# Mutating a minibinder against a rhodanese domain-containing protein

The target is a rhodanese domain-containing protein from Phycisphaerales.

Target sequence: MNDRPALTDQGLPERYFLKEEWELTPRNVKAMLDAGEDFVLIDCRMEQEYQLVHIAGSTLHILQKIGDDLPDLVDDYADKKVVCYCHHGARSMQMTAILRDAGVPDTWAMAGGIDLWAIDIEPGMVRY

Starting binder sequence: MEREFREKLAEFLEVLREEAERRGPEYERAYREFARAGSEAEARRLLRRYSRLLDEASNANYLPYHAQNVLYFAGRLERARRAAQ

Predicted structure:
């Protein structure tokens, strides 16, 4: 198991292909939080994952249930910057596409998910 | 765009096959369905169906990152084909 990969100067594993028009790195997101920037951080994982560990300040919007919440979420966030994360980045890429298509154009996925966050940003955080 | 999608899909399939050999029948089913996917739209549908499985997988061989690459390139290709029609 590659529990702690070597990271590039951007804080990404060497094998990670960053999609610049869709993704922000964990370091980007940490800098936004530290600066007090006005954005919404969405955790799109399952309830059980959120209860185990989550990034402080995140709001849970489960990808599999997003259809029920989407109209209200668009109403609330259409003019906001939104960053989505999941465990490793696949679910949040899907959520980003859904939100952009629904009318939240400034939506991004956090590269590497909470797992990379736990490696590079909060090393004491539970990893699973 | 089709070449990039096919390359990423092939890389993903190799890693998924390796994971299926180590894991149980759910990964084997996913591998079989992805191996039969004939289009970028089918690949995207399967990635949605298996999104939790793929994102929860061990990252030792970077399976979740490969899945995300396929999603990205499949989406680009699908959008480009629709625009051309």
């Amino acid at each position: 198991m590659n529990d702690r990969p070597a990271l590039t100067d951007q804080g990404l594993p060497e094998r990670y292909f960053l999609k610049e028009e869709w993704e922000l790195t964990p370091r980007n997101v940490k800098a936004m939080l530290d600066a007090g920037e006005d954005f919404v951080l969405i955790d799109c994982r399952m309830e059980q994952e959120y209860q185990l560990v989550h990034i402080a300040g995140s709001t849970l919007h489960i990808l599999q249930k997003i259809g029920d919440d989407l109209p209200d979420l668009v109403d609330d966030y259409a003019d906001k910057k939104v960053v989505c994360y999941c465990h490793h980045g696949a679910r949040s890429m899907q959520m980003t596409a859904i939100l952009r298509d629904a009318g939240v154009p400034d939506t991004w996925a956090m590269a590497g998910g909470i797992d990379l966050w736990a490696i590079d940003i909060e090393p004491g955080m539970v990893r699973y | 765009m089709e070449r990039e999608f096919r390359e990423k899909l092939a890389e993903f399939l190799e890693v998924l096959r390796e994971e299926a050999e180590r894991r149980g029948p759910e990964y084997e089913r996913a591998y079989r369905e992805f191996a039969r996917a004939g289009s970028e739209a089918e690949a995207r549908r399967l990635l949605r169906r298996y999104s939790r499985l793929l994102d929860e997988a061990s990252n030792a061989n970077y399976l979740p990152y490969h899945a995300q690459n396929v999603l990205y390139f499949a989406g680009r290709l699908e959008r480009a084909r629709r625009a051309a029609q």

Nothing here is measured: all structures and all effects on binding are computational predictions.

## Variant 1: Leu63→Gly

The starting design serves as the first baseline. Its Leu63, in helix 4, makes no steady contact with the target. With glycine there, the binder is predicted to bind far worse and cannot be placed reliably on the target. Lost contacts do not explain this, but glycine is flexible and lacks a side chain, so it may destabilize the helix or its packing within the binder. Leu63 stays.

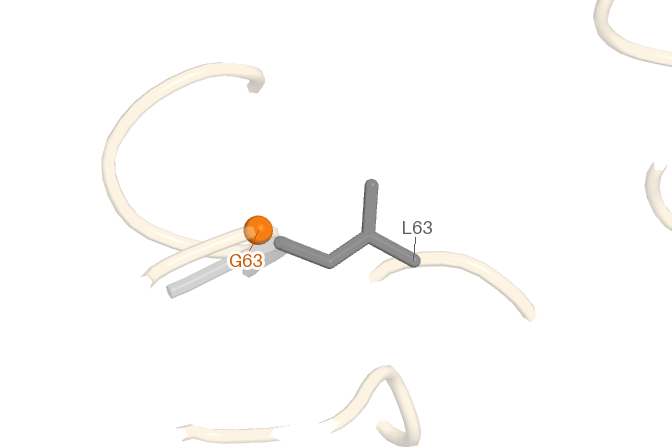
Leu63→Gly, with the old side chain gray and the new one orange; target residues, blue in other close-ups, are too distant to appear. Each close-up shows one of several predicted models, with close polar atoms joined by dashes; the description keeps to bonds found in a majority of the models.

## Variant 2: Asp55→Thr

Asp55, in binder helix 3, hydrogen-bonds to the backbone of target His87, His88, Gly89 and Ala90 and forms a salt bridge with target Arg91. Predicted affinity is much lower with threonine, and no dependable binding pose emerges.

This stretch of the target runs from a loop into a helix, an arrangement in which backbone NH groups often cradle an anion. Neutral, branched threonine probably cannot stand in for the carboxylate, and the mutation is dropped.

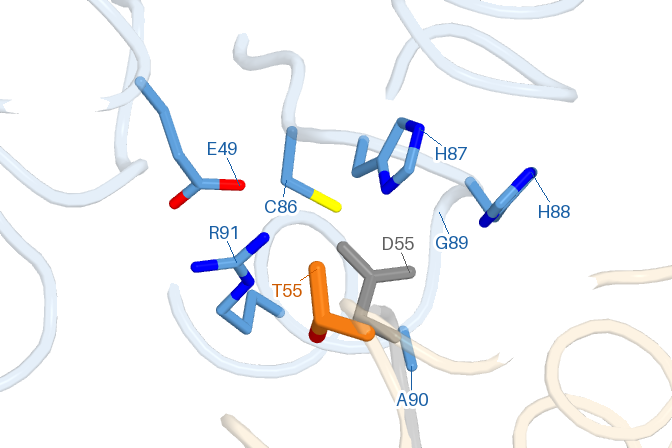
Asp55→Thr, overlaid on the baseline pose beside target Glu49 and Cys86 through Arg91.

## Variant 3: Leu47→Glu

Leu47, also in binder helix 3, only grazes target Gln94. Glutamate here is expected to reduce affinity greatly, and it leaves the geometry of the complex uncertain. So slight a contact hardly accounts for the loss; a charge may be poorly tolerated where leucine supplies nonpolar packing. The baseline is unchanged.

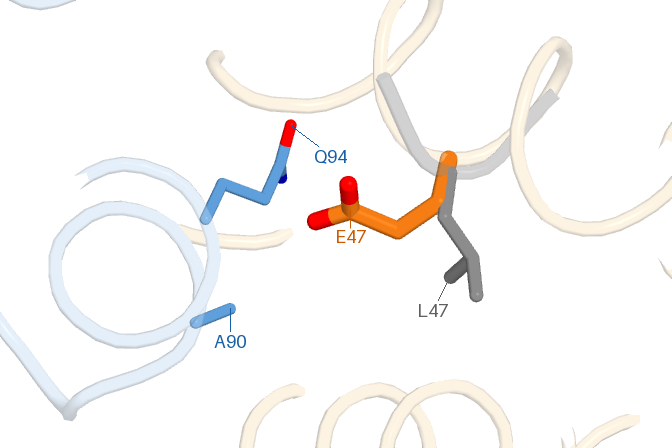
Leu47→Glu, overlaid on the baseline pose near target Ala90 and Gln94.

## Variant 4: Asp55→Glu

This mutation keeps the charge with which binder Asp55 meets target His87 through Arg91, but adds a methylene group. The modelled interaction gets weaker.

Glu55 retains the salt bridge to target Arg91 and the hydrogen bonds to the backbone of His88 and Ala90, but loses those to the backbone of His87 and Gly89. The site appears to select for length as well as charge, so Asp55 remains.

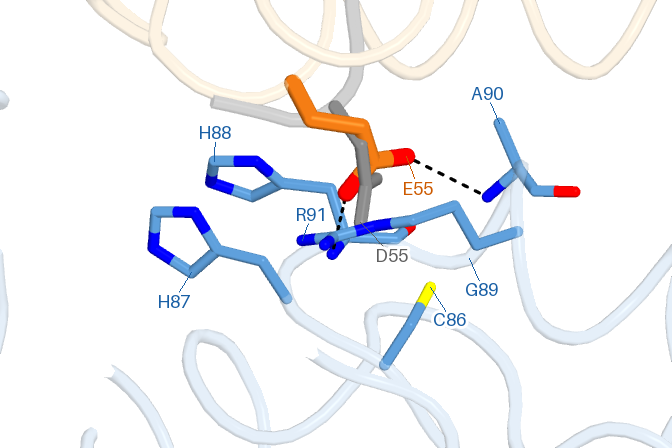
Asp55→Glu against target Cys86 through Arg91.

## Variant 5: Glu56→Met and Tyr62→Phe

Glu56, in binder helix 3, lies close to the like charge of target Glu49. Tyr62, in the loop that follows, brushes target Pro5 and Arg15. Together, the two mutations are predicted to improve binding.

Met56 packs against target Glu49, while Phe62 has no lasting target contact. Relief of charge repulsion is a plausible reason, although this variant cannot separate the two effects. Both mutations enter the baseline.

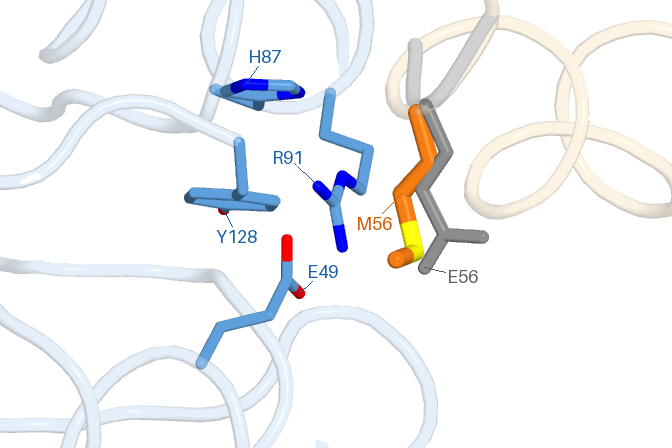
Glu56→Met among target Glu49, His87, Arg91 and Tyr128.

## Variant 6: Asn59→Asp

Binder Asn59, in the loop between helices 3 and 4, rests against target His88. With aspartate, predicted affinity is about the same.

The similarly shaped Asp59 keeps that contact but brings a negative charge near target Asp115. Elsewhere, binder Arg52 approaches the like charge of target Arg91, and binder Phe62 meets target Arg15. These changes may be minor or may offset each other. The baseline keeps Asn59.

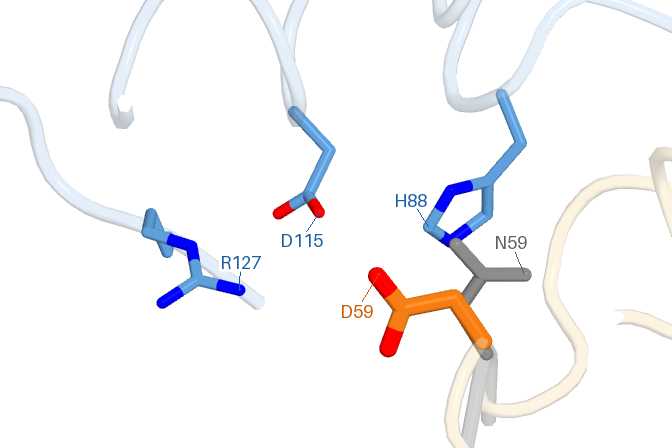
Asn59→Asp with target His88, Asp115 and Arg127.

## Variant 7: Tyr72→Ala

Tyr72, in binder helix 4, lies against target Phe17, Lys19, Glu21 and Trp22 and hydrogen-bonds to Glu21. Cutting it back to alanine is predicted to impair binding severely.

Ala72 scarcely reaches target Lys19, and contacts gained by binder Phe62 and Gln68 do not compensate. This patch of aromatic rings and long side chains probably needs a large residue to cover it. Tyr72 is retained.

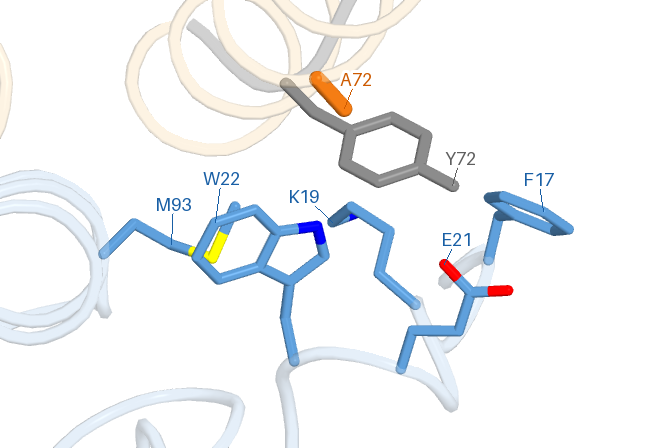
Tyr72→Ala facing target Phe17, Lys19, Glu21 and Trp22.

## Variant 8: Asp55→Phe and Tyr72→Gln

Binder Asp55 engages target Cys86 through Arg91, while Tyr72 covers the patch around target Phe17 and Trp22. When both are replaced, the modelled interaction gets far weaker, with no well-defined pose.

Phenylalanine cannot reproduce the carboxylate's hydrogen bonds, and glutamine lacks tyrosine's broad ring. Either could be responsible, and neither is carried forward.

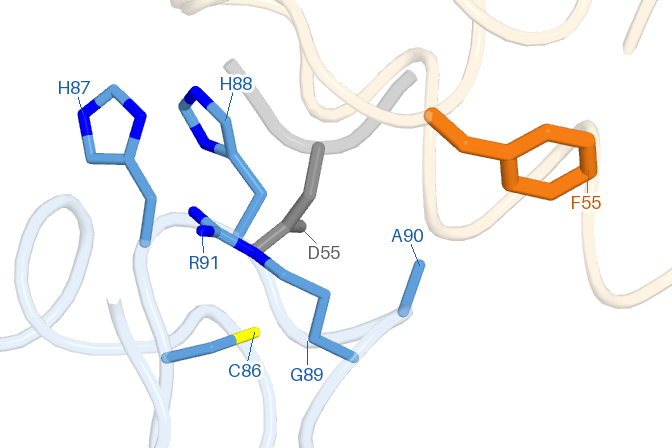
Asp55→Phe beside target Cys86 through Arg91.

## Variant 9: Leu47→Phe and Met56→Glu

In the current baseline, the backbone of Leu47 hydrogen-bonds to target Gln94, and Met56 touches target Glu49. The double mutant is predicted to bind much worse, and its position on the target is unresolved.

Glu56 presumably restores the repulsion with target Glu49. Yet the starting design docks with that same glutamate, which suggests that the bulky Phe47 also plays a part. Both mutations are discarded.

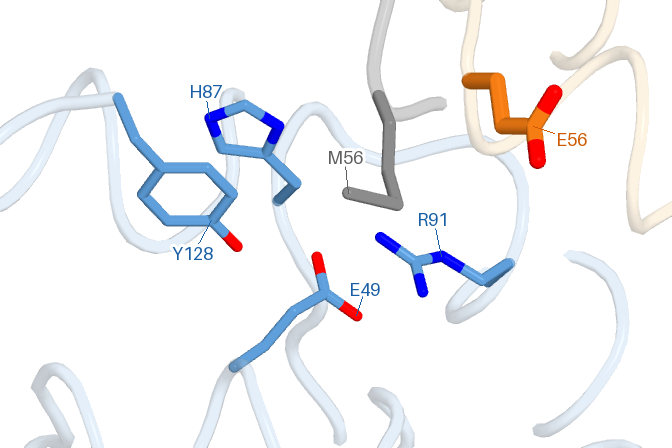
Met56→Glu near target Glu49, His87, Arg91 and Tyr128.

## Variant 10: Asn69→Val

Asn69, in binder helix 4, hydrogen-bonds to target Lys19. Valine is expected to reduce affinity sharply, and it yields no trustworthy model of the complex. Its side chain cannot accept a hydrogen bond from lysine, and its β-branched shape suits helices poorly; either may contribute. Asn69 stays.

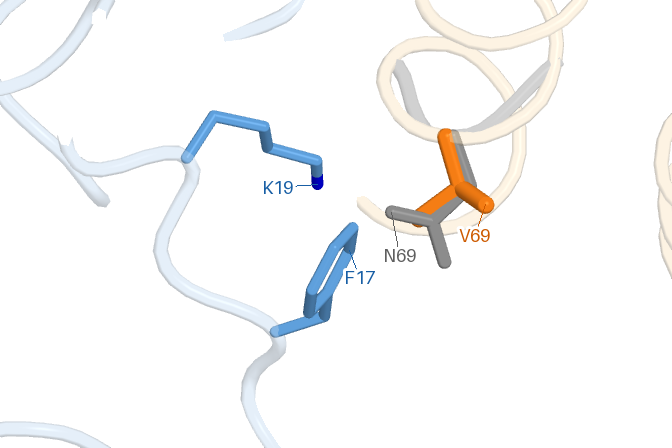
Asn69→Val, overlaid on the baseline pose by target Phe17 and Lys19.

## Variant 11: Gln68→Trp

From binder helix 4, Gln68 hydrogen-bonds to target Tyr16, Lys19 and Glu23 and packs against Lys19, Ala90 and Met93. Predicted affinity is far lower with tryptophan.

Trp68 contacts target Lys19, Trp22, Glu23 and Met93 and still hydrogen-bonds to Glu23, but the bonds to Tyr16 and Lys19 are gone. An amide both donates and accepts hydrogen bonds, whereas the indole NH only donates, and extra surface seems a poor substitute. The baseline keeps Gln68.

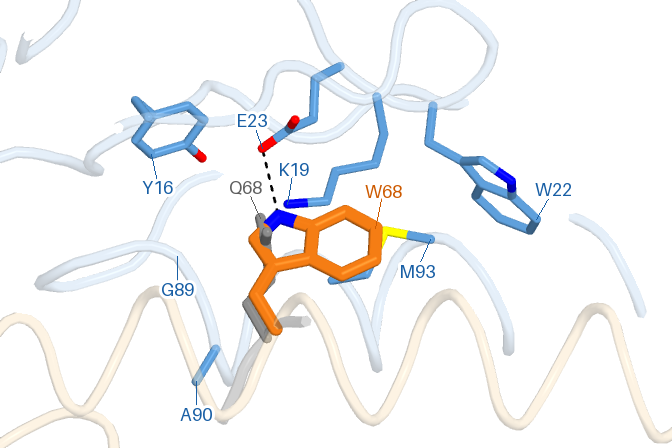
Gln68→Trp among target Tyr16, Lys19, Trp22, Glu23 and Met93.

## Variant 12: Asp55→Tyr

Tyrosine replaces the binder carboxylate that nestles against target Cys86 through Arg91. The result is a much weaker modelled interaction.

Tyr55 merely leans on target His88, and the binder shifts. Its Leu47, Arg52 and Met56 lose their target contacts, while its Glu11 and Glu14 reach target Arg15. The ring probably cannot fit where aspartate does and displaces helix 3. The mutation is not kept.

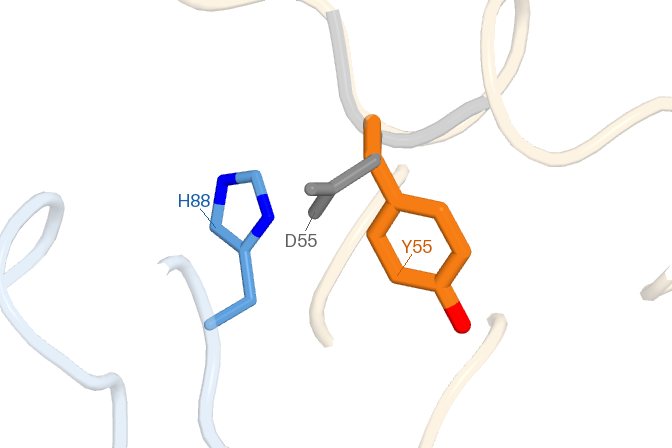
Asp55→Tyr next to target His88, with the baseline binder overlaid on the variant's pose.

## Variant 13: Arg22→Tyr and Leu71→Asn

Arg22, in binder helix 1, has no persistent target contact, whereas Leu71, in helix 4, packs against target Met93 and Gln94. This pair of mutations is predicted to impair binding.

Neither new residue holds a contact with the target. The pose shifts, separating binder Leu47 from target Gln94 and binder Arg52 from target Met46. Loss of leucine's nonpolar packing is the likelier cause, though an effect of Tyr22 cannot be excluded. The baseline stands.

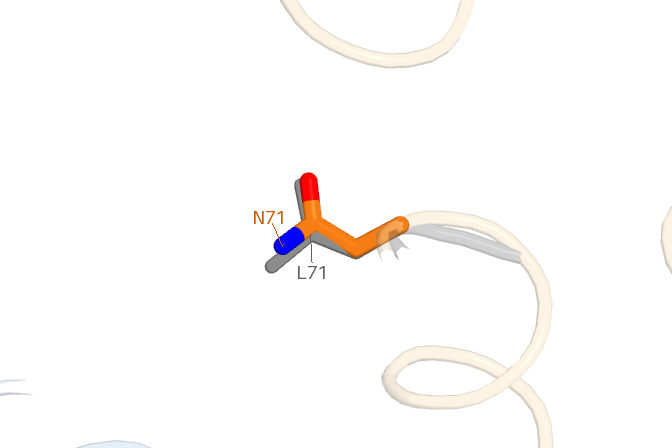
Leu71→Asn, with the baseline binder overlaid on the variant's pose and no target residue near enough to draw.

## Variant 14: Asp55→Glu

The binder's aspartate at target Cys86 through Arg91 is lengthened again, now in a baseline carrying Met56 and Phe62. This variant is predicted to bind far worse, a larger loss than in variant 4.

The binder moves, leaving Glu55 with only a hydrogen bond to target His88, and helix 3 loses its contacts with target Met46, Glu49 and Gln94. Glutamate again appears too long for the site, although the contacts do not reveal why the binder moves only in this background. Asp55 remains.

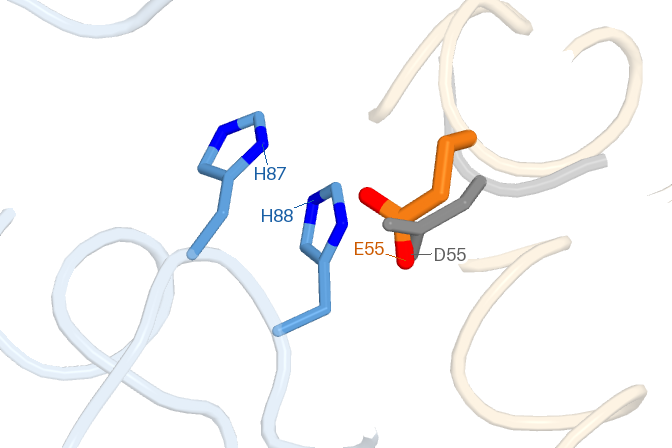
Asp55→Glu by target His87 and His88, with the baseline binder overlaid on the variant's pose.

## Variant 15: Met56→Asp and Gln68→Phe

Binder Met56 rests on target Glu49, and binder Gln68 hydrogen-bonds to target Tyr16, Lys19 and Glu23. Changing both is expected to reduce affinity greatly.

Asp56 puts a negative charge back beside target Glu49. Phe68 packs against target Lys19, Trp22, Glu23 and Met93 without hydrogen bonding, and binder Tyr72 loses its packing with target Phe17 and Glu21. Repulsion and lost hydrogen bonds may both contribute, and neither mutation is adopted.

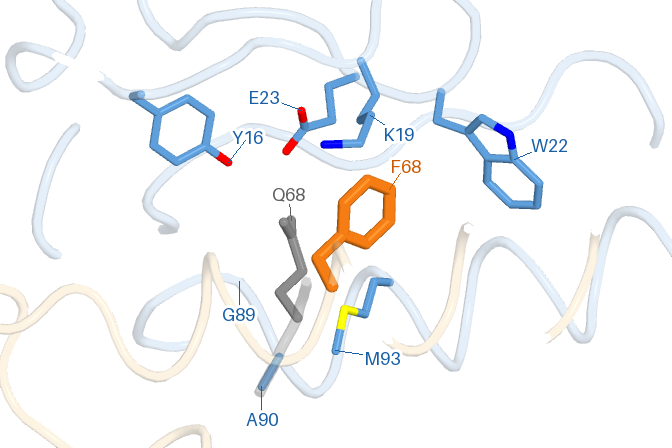
Gln68→Phe among target Tyr16, Lys19, Trp22, Glu23 and Met93.

## Variant 16: Met56→Asn

Binder Met56, which packs against target Glu49, gives way to a smaller, neutral amide. Predicted affinity is higher.

Asn56 hydrogen-bonds to target Glu49, His87 and Arg91. Elsewhere, binder Phe62 gains contact with target Arg15, and binder Asp55 loses its packing with target His88. The amide probably suits this mix of acidic and basic neighbors because it both donates and accepts hydrogen bonds, without the repulsion that glutamate or aspartate brings. Asn56 joins the baseline.

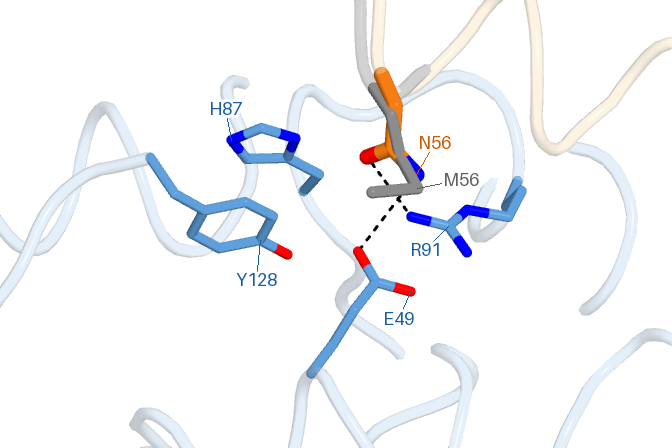
Met56→Asn with target Glu49, His87, Arg91 and Tyr128.

## Variant 17: Gly75→Met

Gly75, one turn beyond Tyr72 in binder helix 4, makes no steady contact with the target. With methionine in its place, the modelled interaction gets stronger.

Met75 packs against target Trp22, while binder Phe62 lets go of target Arg15. The flexible, nonpolar side chain likely extends the patch covered by Tyr72, and replacing glycine may also steady the helix. The mutation is kept.

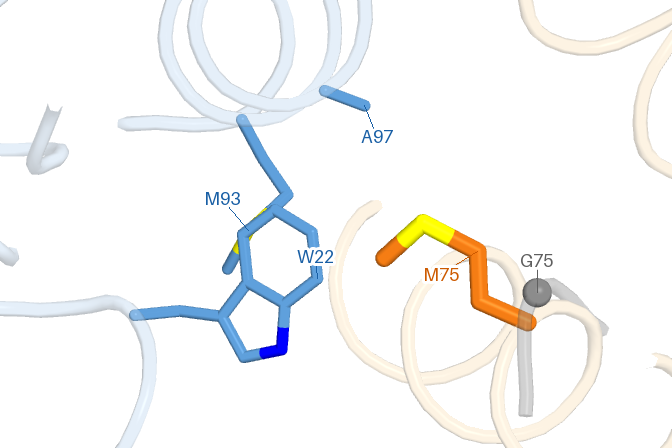
Gly75→Met near target Trp22, Met93 and Ala97.

## The resulting design and what the target favors

Variant 17 is the best design overall. It differs from the start by Glu56→Asn, Tyr62→Phe and Gly75→Met, and it is predicted to bind far better, with a confidently modelled interface.

Final binder sequence: MEREFREKLAEFLEVLREEAERRGPEYERAYREFARAGSEAEARRLLRRYSRLLDNASNANFLPYHAQNVLYFAMRLERARRAAQ

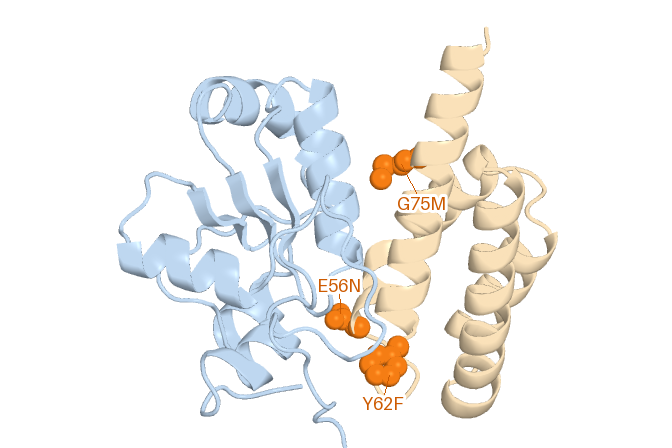
The final complex, with the target pale blue, the binder pale orange and side chains that differ from the start as orange spheres.

On binder helix 3, the predictions favor aspartate at position 55, where a short carboxylate meets the backbone of target His87 through Ala90 and pairs with Arg91. Next to it, position 56 does best with a neutral amide that links target Glu49, His87 and Arg91.

On binder helix 4, they favor the amides Gln68 and Asn69 for hydrogen bonding around target Lys19, a large aromatic Tyr72 against target Phe17 and Trp22, and a nonpolar Met75 on the same tryptophan. Binder Leu71 probably helps by covering target Met93 and Gln94, though it is never mutated alone. No separate benefit is established for binder Phe62.

The predictions argue against changing the length or charge of binder Asp55, placing an acid beside target Glu49, exchanging the helix 4 amides for hydrophobic groups, or truncating binder Tyr72. They also favor keeping binder Leu47 and Leu63, whose side chains contribute little direct contact but may support the fold that presents the interface.